The target is an SRPBCC domain-containing protein from Actinomycetes, and the sequence used here may be just one domain of it. The binding site combines a helix, several strands and the loops beside them, offering exposed hydrophobic side chains along with polar groups.

Target sequence: MRIIDTSVVVAAPVDVVWRTLLDFGAYPLWNPFIVSISGAAVVGARLTVRIRPPGGRAMTFTPTVRAVEPGRRLSWRGAAPVPGLFAGVHEFVLDADGDRTVVGHRERFTGLLVPLLRGTLDRTARGFVECNEALRARAGTRPAGPAAGV

The starting design is a 63-residue minibinder with three helices: MKKFITKKEFLKEVEELVDEFLKNGPNHDEAEDEIFELLQQSANGSPEFLEALLKLIKKLKKK

The predicted pose of the binder on its target:
Amino acid sequence: MRIIDTSVVVAAPVDVVWRTLLDFGAYPLWNPFIVSISGAAVVGARLTVRIRPPGGRAMTFTPTVRAVEPGRRLSWRGAAPVPGLFAGVHEFVLDADGDRTVVGHRERFTGLLVPLLRGTLDRTARGFVECNEALRARAGTRPAGPAAGV
Amino acid sequence: MKKFITKKEFLKEVEELVDEFLKNGPNHDEAEDEIFELLQQSANGSPEFLEALLKLIKKLKKK
């Protein structure tokens, strides 16, 4: 078993962070780790997720949505077709902290093959940190520029 | 007539390879990424999938 467990504080209300996470079409504009994601944010739906860990190539996954709890939790699960071989549960958990949001970003990997993947999972863990920083920059409040307002 | 590996045979071979890898083998980044990606795509547990996966795992051992 391997757990990647990271967090970040975002200077934005939970509703803003949630909408940012759910806007799958915009991911290529801001997320260097989850470089694209498509599909419906509906429990049981299959996503197409493209991930580029630092120092690695882009990889494509087709996980199934596990949870969509507005303003609280987004989760999906990828698994090998043989029980006990490999599974990963990827999760964003949001906790409101006044005008800020604490984002938990984790994945639990289980199965027989996990010990073979140490290098890939180490790079993936660094990718979680990159994703967290990009989310903070994308969703966080900044001093106003000349926004058009459309 | 070609015989395909069963899930039970596959799991036994994988278990033995994992044990050997933990004792002796260094990580091999390219093959690890290929295995990681293959495991999480939508697939059935067909014999063709199992044999493809086993070949990739064996690359870790041979290199």

On the target, the site takes in the helix from Pro115 to Arg123, the strand from Met59 to Phe61, and loop residues including Ala80 to Phe86, Leu112 and Leu113. Every structure and binding outcome here comes from prediction, with nothing measured. Each trial makes one or more substitutions in the best design so far, which we call the template.

## Trial 1: Positions 35, 37 and 39

Three substitutions go into the binder's second helix: Ile35 to Val, Glu37 to Leu and Leu39 to Trp. Ile35 rests on the target's Leu117. Glu37 forms a salt bridge with Arg57, touches Met59 and hydrogen-bonds to the Thr60 backbone, while Leu39 sits among Ala80, Leu85, Phe86 and Leu113.

Applied to the template, the set is predicted to strongly disfavor binding, and no reliable pose emerges. Tryptophan may be too large for the space around Leu39, but any of the three could be responsible.

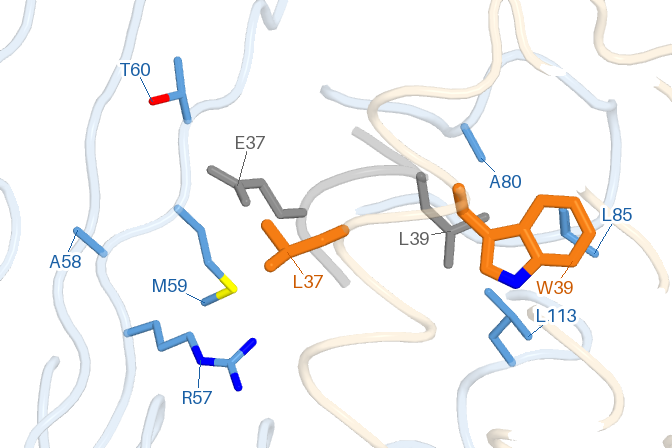
Leu39 to Trp and Glu37 to Leu, with old side chains in gray, new ones in orange and target residues, including Arg57, Met59, Leu85 and Leu113, in blue. Here and below, any dashes link polar atoms that lie close in one sampled model; a bond that most other predictions lack is treated as absent in the text.

## Trial 2: Position 27

The substitution is Asn27 to Tyr, in the loop between the binder's first two helices. Asn27 has no consistent contact with the target.

Benchmarked against the template, the variant ranks higher for predicted binding and becomes the new template. Tyr27 makes no consistent contact in this model either, so the contacts leave the gain unexplained.

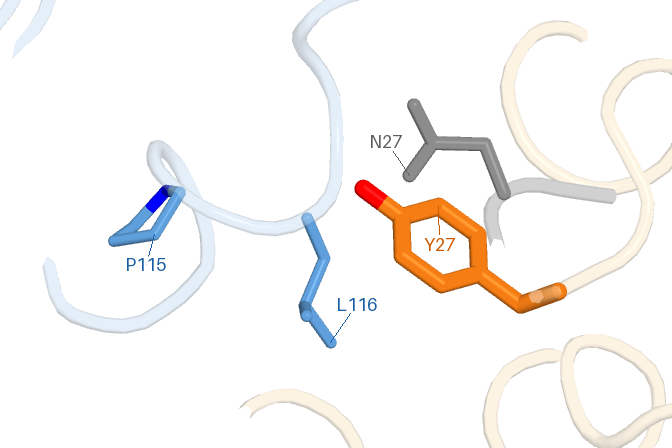
Asn27 to Tyr near the target's Pro115 and Leu116, with the old binder laid onto the new pose.

## Trial 3: Position 43

Next comes Ala43 to Pro, in the loop after the binder's second helix. The alanine only grazes the target's Pro81.

For this variant, the predicted affinity holds steady, and the template keeps alanine. Proline makes the same faint contact, and the loop apparently tolerates its stiffer backbone.

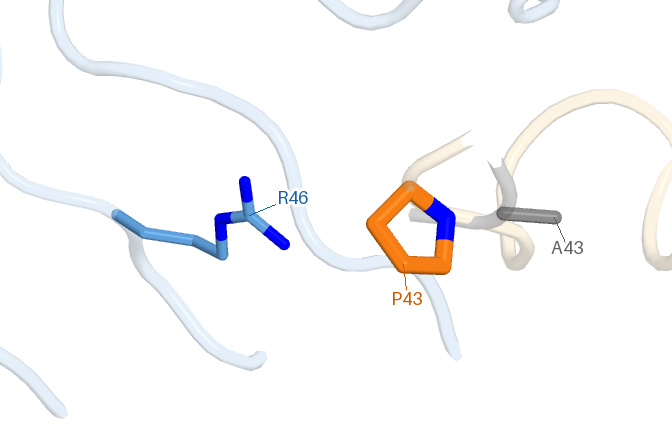
Ala43 to Pro, shown with the target's Arg46.

## Trial 4: Positions 34, 36 and 37

This trial combines Glu34 to Gly, Phe36 to Tyr and Glu37 to Trp in the second helix. Glu34 brushes the target's Arg57, with which Glu37 pairs. Phe36 nestles among Met59, Phe61, Phe86, Phe109, Thr120 and Leu121.

It seems that the combination is very unfavorable to predicted binding, with no dependable pose. Glycine tends to destabilize helices, tyrosine brings a hydroxyl into greasy surroundings, and tryptophan replaces a charge with bulk. Their effects cannot be separated here.

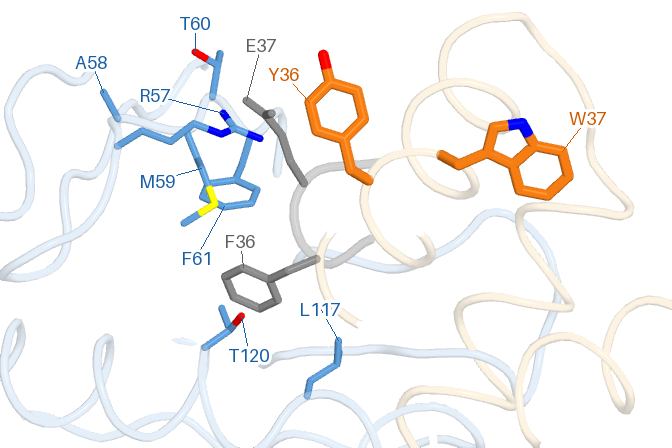
Phe36 to Tyr and Glu37 to Trp near the target's Arg57, Met59, Phe61 and Thr120, with the variant laid onto the earlier pose.

## Trial 5: Position 21

Phe21 to Ile changes a residue in the binder's first helix that leans on the target's Leu116.

Applied to the template, it favors binding in the prediction, and Ile21 is carried forward alongside Tyr27. The isoleucine still meets Leu116. With the partner unchanged, one possible explanation is that a compact aliphatic side chain fits this leucine better than a flat ring.

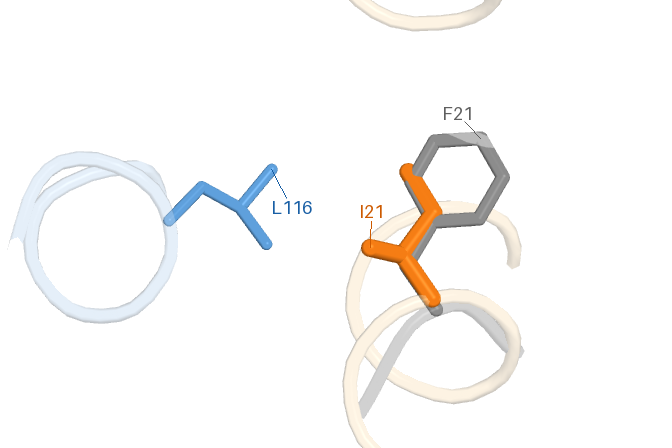
Phe21 to Ile beside the target's Leu116.

## Trial 6: Position 37

Glu37 to Tyr is tested alone. The glutamate engages the target's Arg57, Met59 and Thr60 backbone.

Benchmarked against the template, the variant ranks lower for modelled binding, so Glu37 stays. Tyr37 lies against Arg57, but the salt bridge, backbone hydrogen bond and Met59 contact are gone. Elsewhere, the binder's Phe36 loses Phe109 and Leu121, and Asp33 loses its backbone bond to Thr120, while the binder picks up contacts with Val82, Leu112 and Leu116. The ring may shift the second helix without making up for the polar contacts it removes.

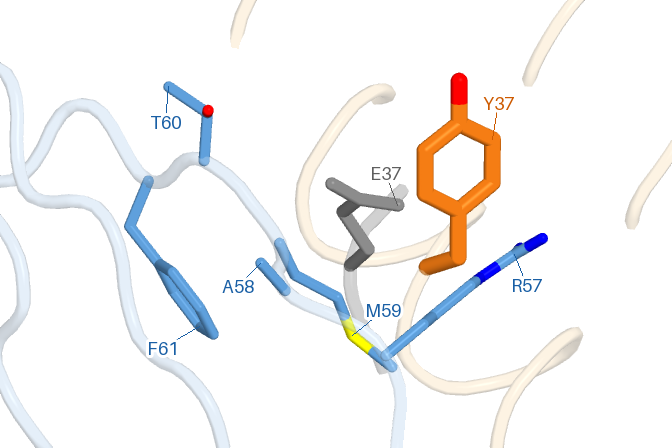
Glu37 to Tyr beside the target's Arg57, Met59 and Thr60.

## Trial 7: Positions 22, 32 and 42

The substitutions are Leu22 to Gly, Glu32 to Asn and Ser42 to Tyr. Leu22 covers the target's Pro115 and Leu116. Glu32 touches Leu117 and hydrogen-bonds to the backbone of Gly119 and Thr120, as well as the Thr120 side chain. Ser42 hydrogen-bonds to Arg46 and Thr62.

For this variant, the computed affinity declines sharply, and the model cannot place the binder with confidence. Lost hydrophobic cover, a shorter hydrogen-bonding side chain and a crowded loop are all plausible causes.

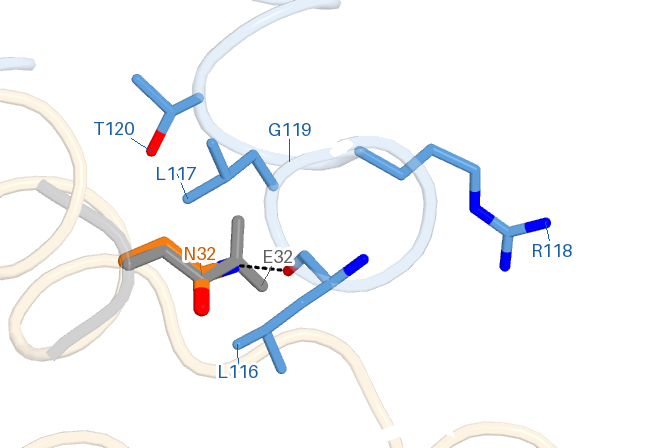
Glu32 to Asn beside target residues Leu116 to Thr120.

## Trial 8: Position 3

Lys3 to Asp reverses a charge near the binder's N-terminus, where the lysine makes no lasting target contact.

It seems that this is inconsequential for predicted binding, and the template is unchanged. Asp3 also stays clear of the target, which probably explains why its charge matters so little.

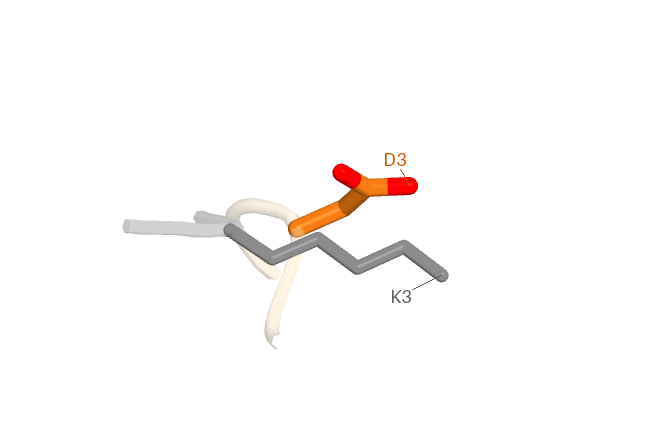
Lys3 to Asp, with no target residue close enough to draw.

## Trial 9: Positions 21, 36 and 40

Here Ile21 to Gln joins Phe36 to Ser and Gln40 to Trp. Ile21 contacts the target's Leu116, and Phe36 fills the hydrophobic patch around Met59 and Phe86. Gln40 lies against Phe61 and Phe86, with a backbone-to-backbone hydrogen bond to Thr62.

Applied to the template, the trio is expected to disfavor binding heavily, and it yields no trustworthy pose. Two hydrophobic contact residues turn polar while a third position grows much larger, so there are several possible culprits.

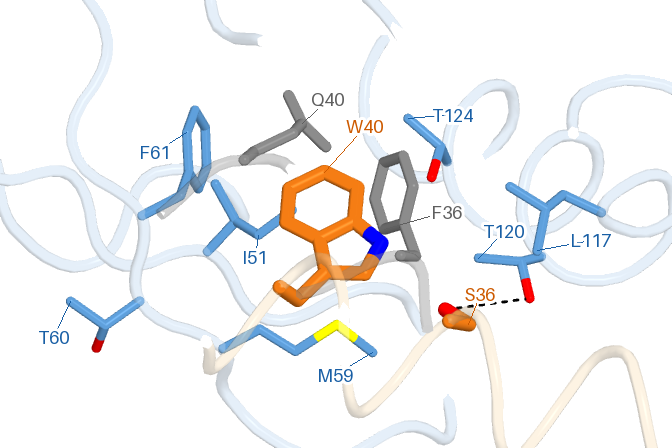
Phe36 to Ser and Gln40 to Trp near the target's Ile51, Met59, Phe61 and Thr120.

## Trial 10: Position 32

Glu32 to Asp keeps the charge and shortens the side chain by one carbon. The binder's glutamate reaches past the target's Leu117 to hydrogen-bond with Gly119 and Thr120.

Benchmarked against the template, the variant ranks far lower for predicted binding and has no reliable pose. This time the loss belongs to one substitution. Reach probably matters, since aspartate may fall short of the backbone groups that glutamate meets. The asparagine in trial 7 is similarly short, which fits this reading.

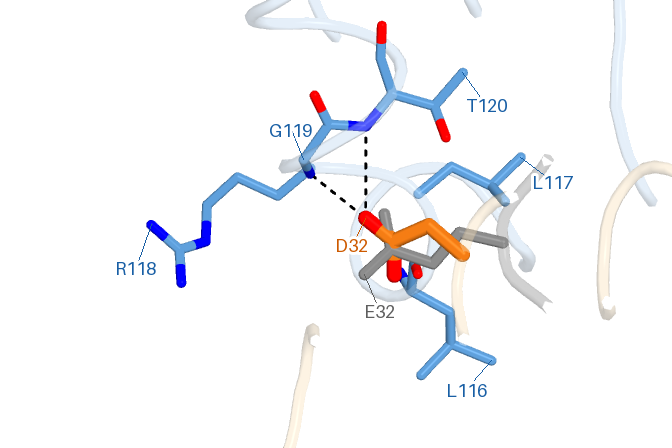
Glu32 to Asp beside the target's Leu117, Gly119 and Thr120.

## Trial 11: Position 11

Leu11 to Ala trims a side chain in the binder's first helix that contacts the target's Val82 and Leu85.

For this variant, the modelled affinity stays about level, and Leu11 is retained. Alanine gives up both contacts and just skims Leu112. Evidently some hydrophobic contacts are dispensable, perhaps because neighbors such as the binder's Phe10 cover the same loop.

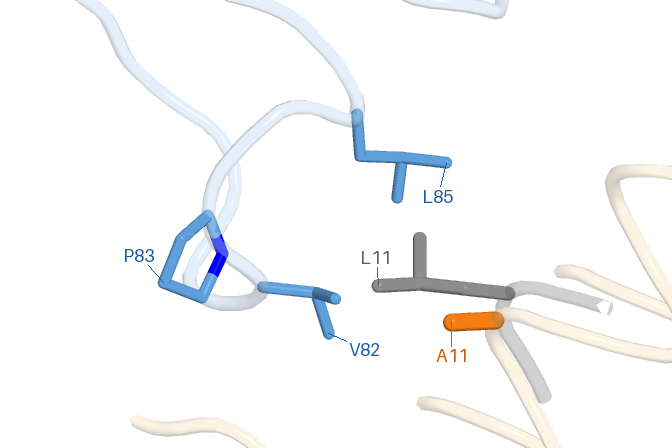
Leu11 to Ala near the target's Val82, Pro83 and Leu85.

## Trial 12: Positions 37, 40 and 50

This trial makes Glu37 to Gln, Gln40 to Met and Leu50 to Lys. Glu37 holds its salt bridge to the target's Arg57, Gln40 rests on Phe61 and Phe86, and Leu50, in the third helix, lightly touches Val82.

It seems that the set is favorable to predicted binding, and all three substitutions enter the template. Met40 keeps both phenylalanines and adds Gly78, though the backbone bond to Thr62 is no longer seen. Gln37 only brushes Arg57 and Met59, and Lys50 still grazes Val82. The binder gains contacts with Pro81, Val82 and Leu116, while Phe36 loses Phe61, Phe109 and Leu121.

Flexible, nonpolar methionine should suit an aromatic surface, but the credit cannot be assigned to it alone. The Arg57 salt bridge is dispensable, at least in this combination.

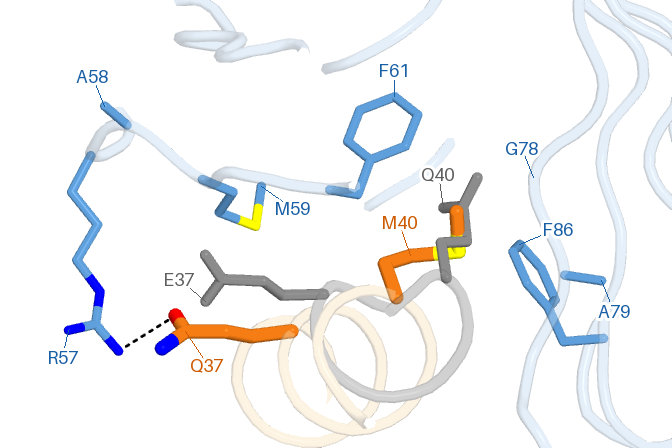
Gln40 to Met and Glu37 to Gln near the target's Arg57, Met59, Phe61, Gly78 and Phe86.

## Trial 13: Position 7

Lys7 to Val alters a residue in the binder's first helix that lies against the target's Val82.

Applied to the template, it is predicted to be binding-neutral and is not kept. Valine makes only a faint contact with Val82, and the binder's Gln41 loses its hydrogen bond to the Thr60 backbone. Neither interaction appears decisive.

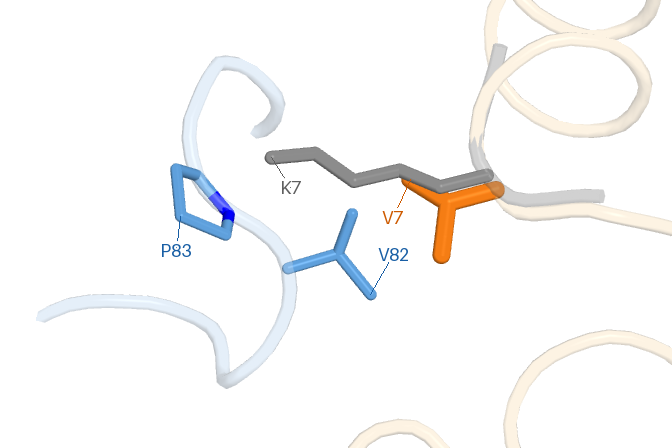
Lys7 to Val beside the target's Val82 and Pro83.

## Trial 14: Positions 10, 27 and 60

The substitutions are Phe10 to Tyr, Tyr27 to Ser and Leu60 to Ile. Phe10 contacts the target's Val82 and Leu85, and Leu60 meets Leu116. In the current template, Tyr27 also rests on Leu116 and hydrogen-bonds to its backbone.

Benchmarked against the template, the variant ranks much lower for computed binding, with no convincing pose. Serine is probably too short to replace tyrosine, though the added hydroxyl at position 10 or the changed branching at position 60 could also contribute.

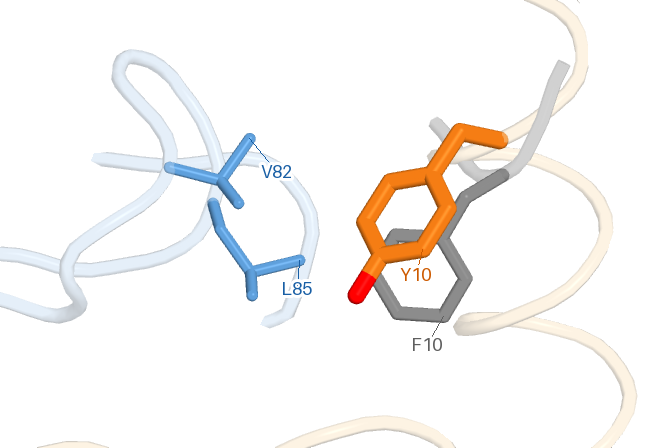
Phe10 to Tyr beside the target's Val82 and Leu85.

## Trial 15: Positions 21, 35 and 44

Ile21 to Tyr comes with Ile35 to Leu and Asn44 to Asp. The two isoleucines contact the target's Leu116 and Leu117 respectively, and Asn44 grazes Pro81.

For this variant, the predicted affinity drops steeply. Tyr21 still meets Leu116, Leu35 touches both leucines, and Asp44 remains marginal. The binder's Phe36 gains Leu117, but Tyr27 loses its hydrogen bond to the Leu116 backbone. Crowding around Leu116 is a possible cause, consistent with isoleucine outperforming phenylalanine at position 21, though no substitution is isolated.

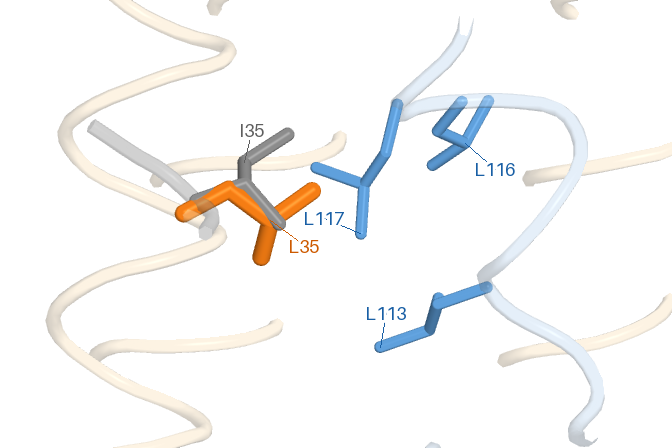
Ile35 to Leu near the target's Leu113, Leu116 and Leu117.

## Trial 16: Positions 39, 41 and 53

This trial combines Leu39 to Met, Gln41 to His and Leu53 to Met. Leu39 sits among the target's Ala80, Leu85, Phe86 and Leu113. Gln41 hydrogen-bonds to the Thr60 backbone, and Leu53 presses on Leu85 and Leu113.

It seems that the combination is highly unfavorable to modelled binding. Met39 keeps the same partners, but His41 touches Thr60 without the hydrogen bond, and Met53 hardly reaches either leucine. The binder's Tyr27 lets go of Leu116 and Ser42 leaves Pro81, while Lys50 settles against Val82. The pattern suggests a looser fit across the interface, with no single cause established.

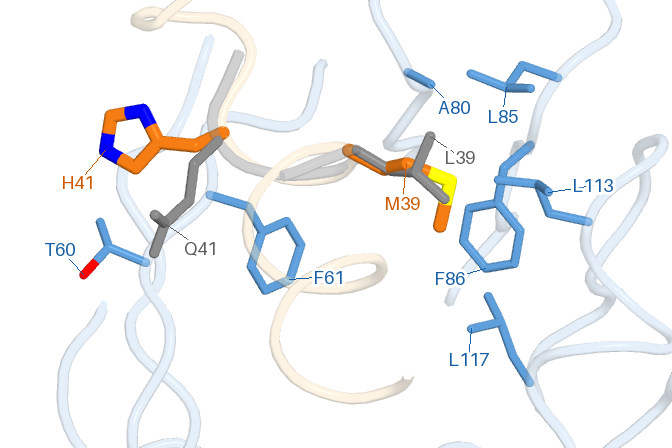
Leu39 to Met and Gln41 to His near the target's Thr60, Ala80, Leu85, Phe86 and Leu113.

## Trial 17: Position 13

Glu13 to Lys reverses a charge in the binder's first helix, at a position with no regular target contact.

Applied to the template, it is predicted to disfavor binding strongly, leaving no reliable pose. The contacts offer no explanation. Glu13 might help stabilize the binder's own fold, but that is conjecture.

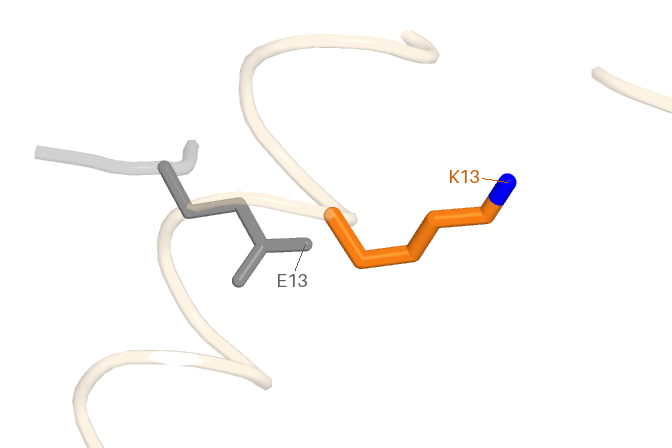
Glu13 to Lys, with the variant laid onto the earlier pose and no target residue close enough to draw.

## What the target wants

The best design is the template from trial 12. It carries Phe21 to Ile, Asn27 to Tyr, Glu37 to Gln, Gln40 to Met and Leu50 to Lys. Its predicted binding is far better than that of the starting design, and its interface is modelled with confidence.

Final sequence: MKKFITKKEFLKEVEELVDEILKNGPYHDEAEDEIFQLLMQSANGSPEFKEALLKLIKKLKKK

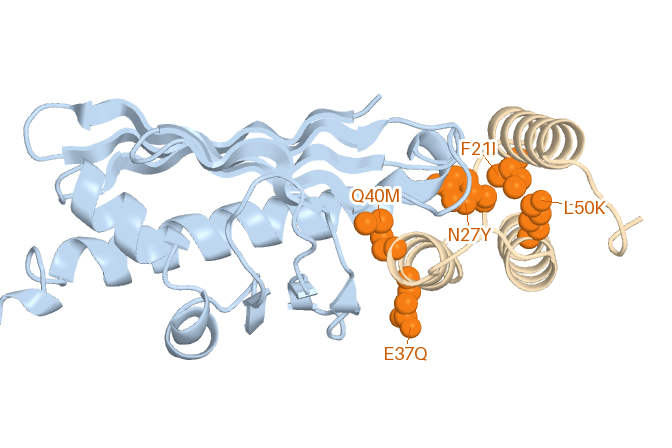
The whole final complex, with the target in pale blue, the binder in pale orange and the side chains that differ from the start as orange spheres.

The predictions favor a broad hydrophobic face held by well-placed polar groups. The binder's second helix supplies its center, with Ile35 on the target's Leu117, Phe36 on Met59 and Phe86, Leu39 among Ala80, Leu85, Phe86 and Leu113, and Met40 on Phe61 and Phe86. From the other helices, Phe10, Val14, Phe49, Leu53 and Ile57 cover the target's loops. Where these positions were varied, it was only in groups, so their individual requirements remain uncertain.

At the target's helix, the evidence is more direct. Binder position 32 favors a full-length glutamate reaching Gly119 and Thr120, next to Asp33, which pairs with Arg123. Against the target's Leu116, the models prefer isoleucine to phenylalanine at position 21, and tyrosine to asparagine at position 27.

Binder positions 3, 7, 11 and 43 tolerate the substitutions tried, and position 37 can do without its charge in the final combination. The predictions argue against shortening Glu32, placing an aromatic ring at position 37, or turning Glu13 into lysine, even though that residue makes no steady contact with the target.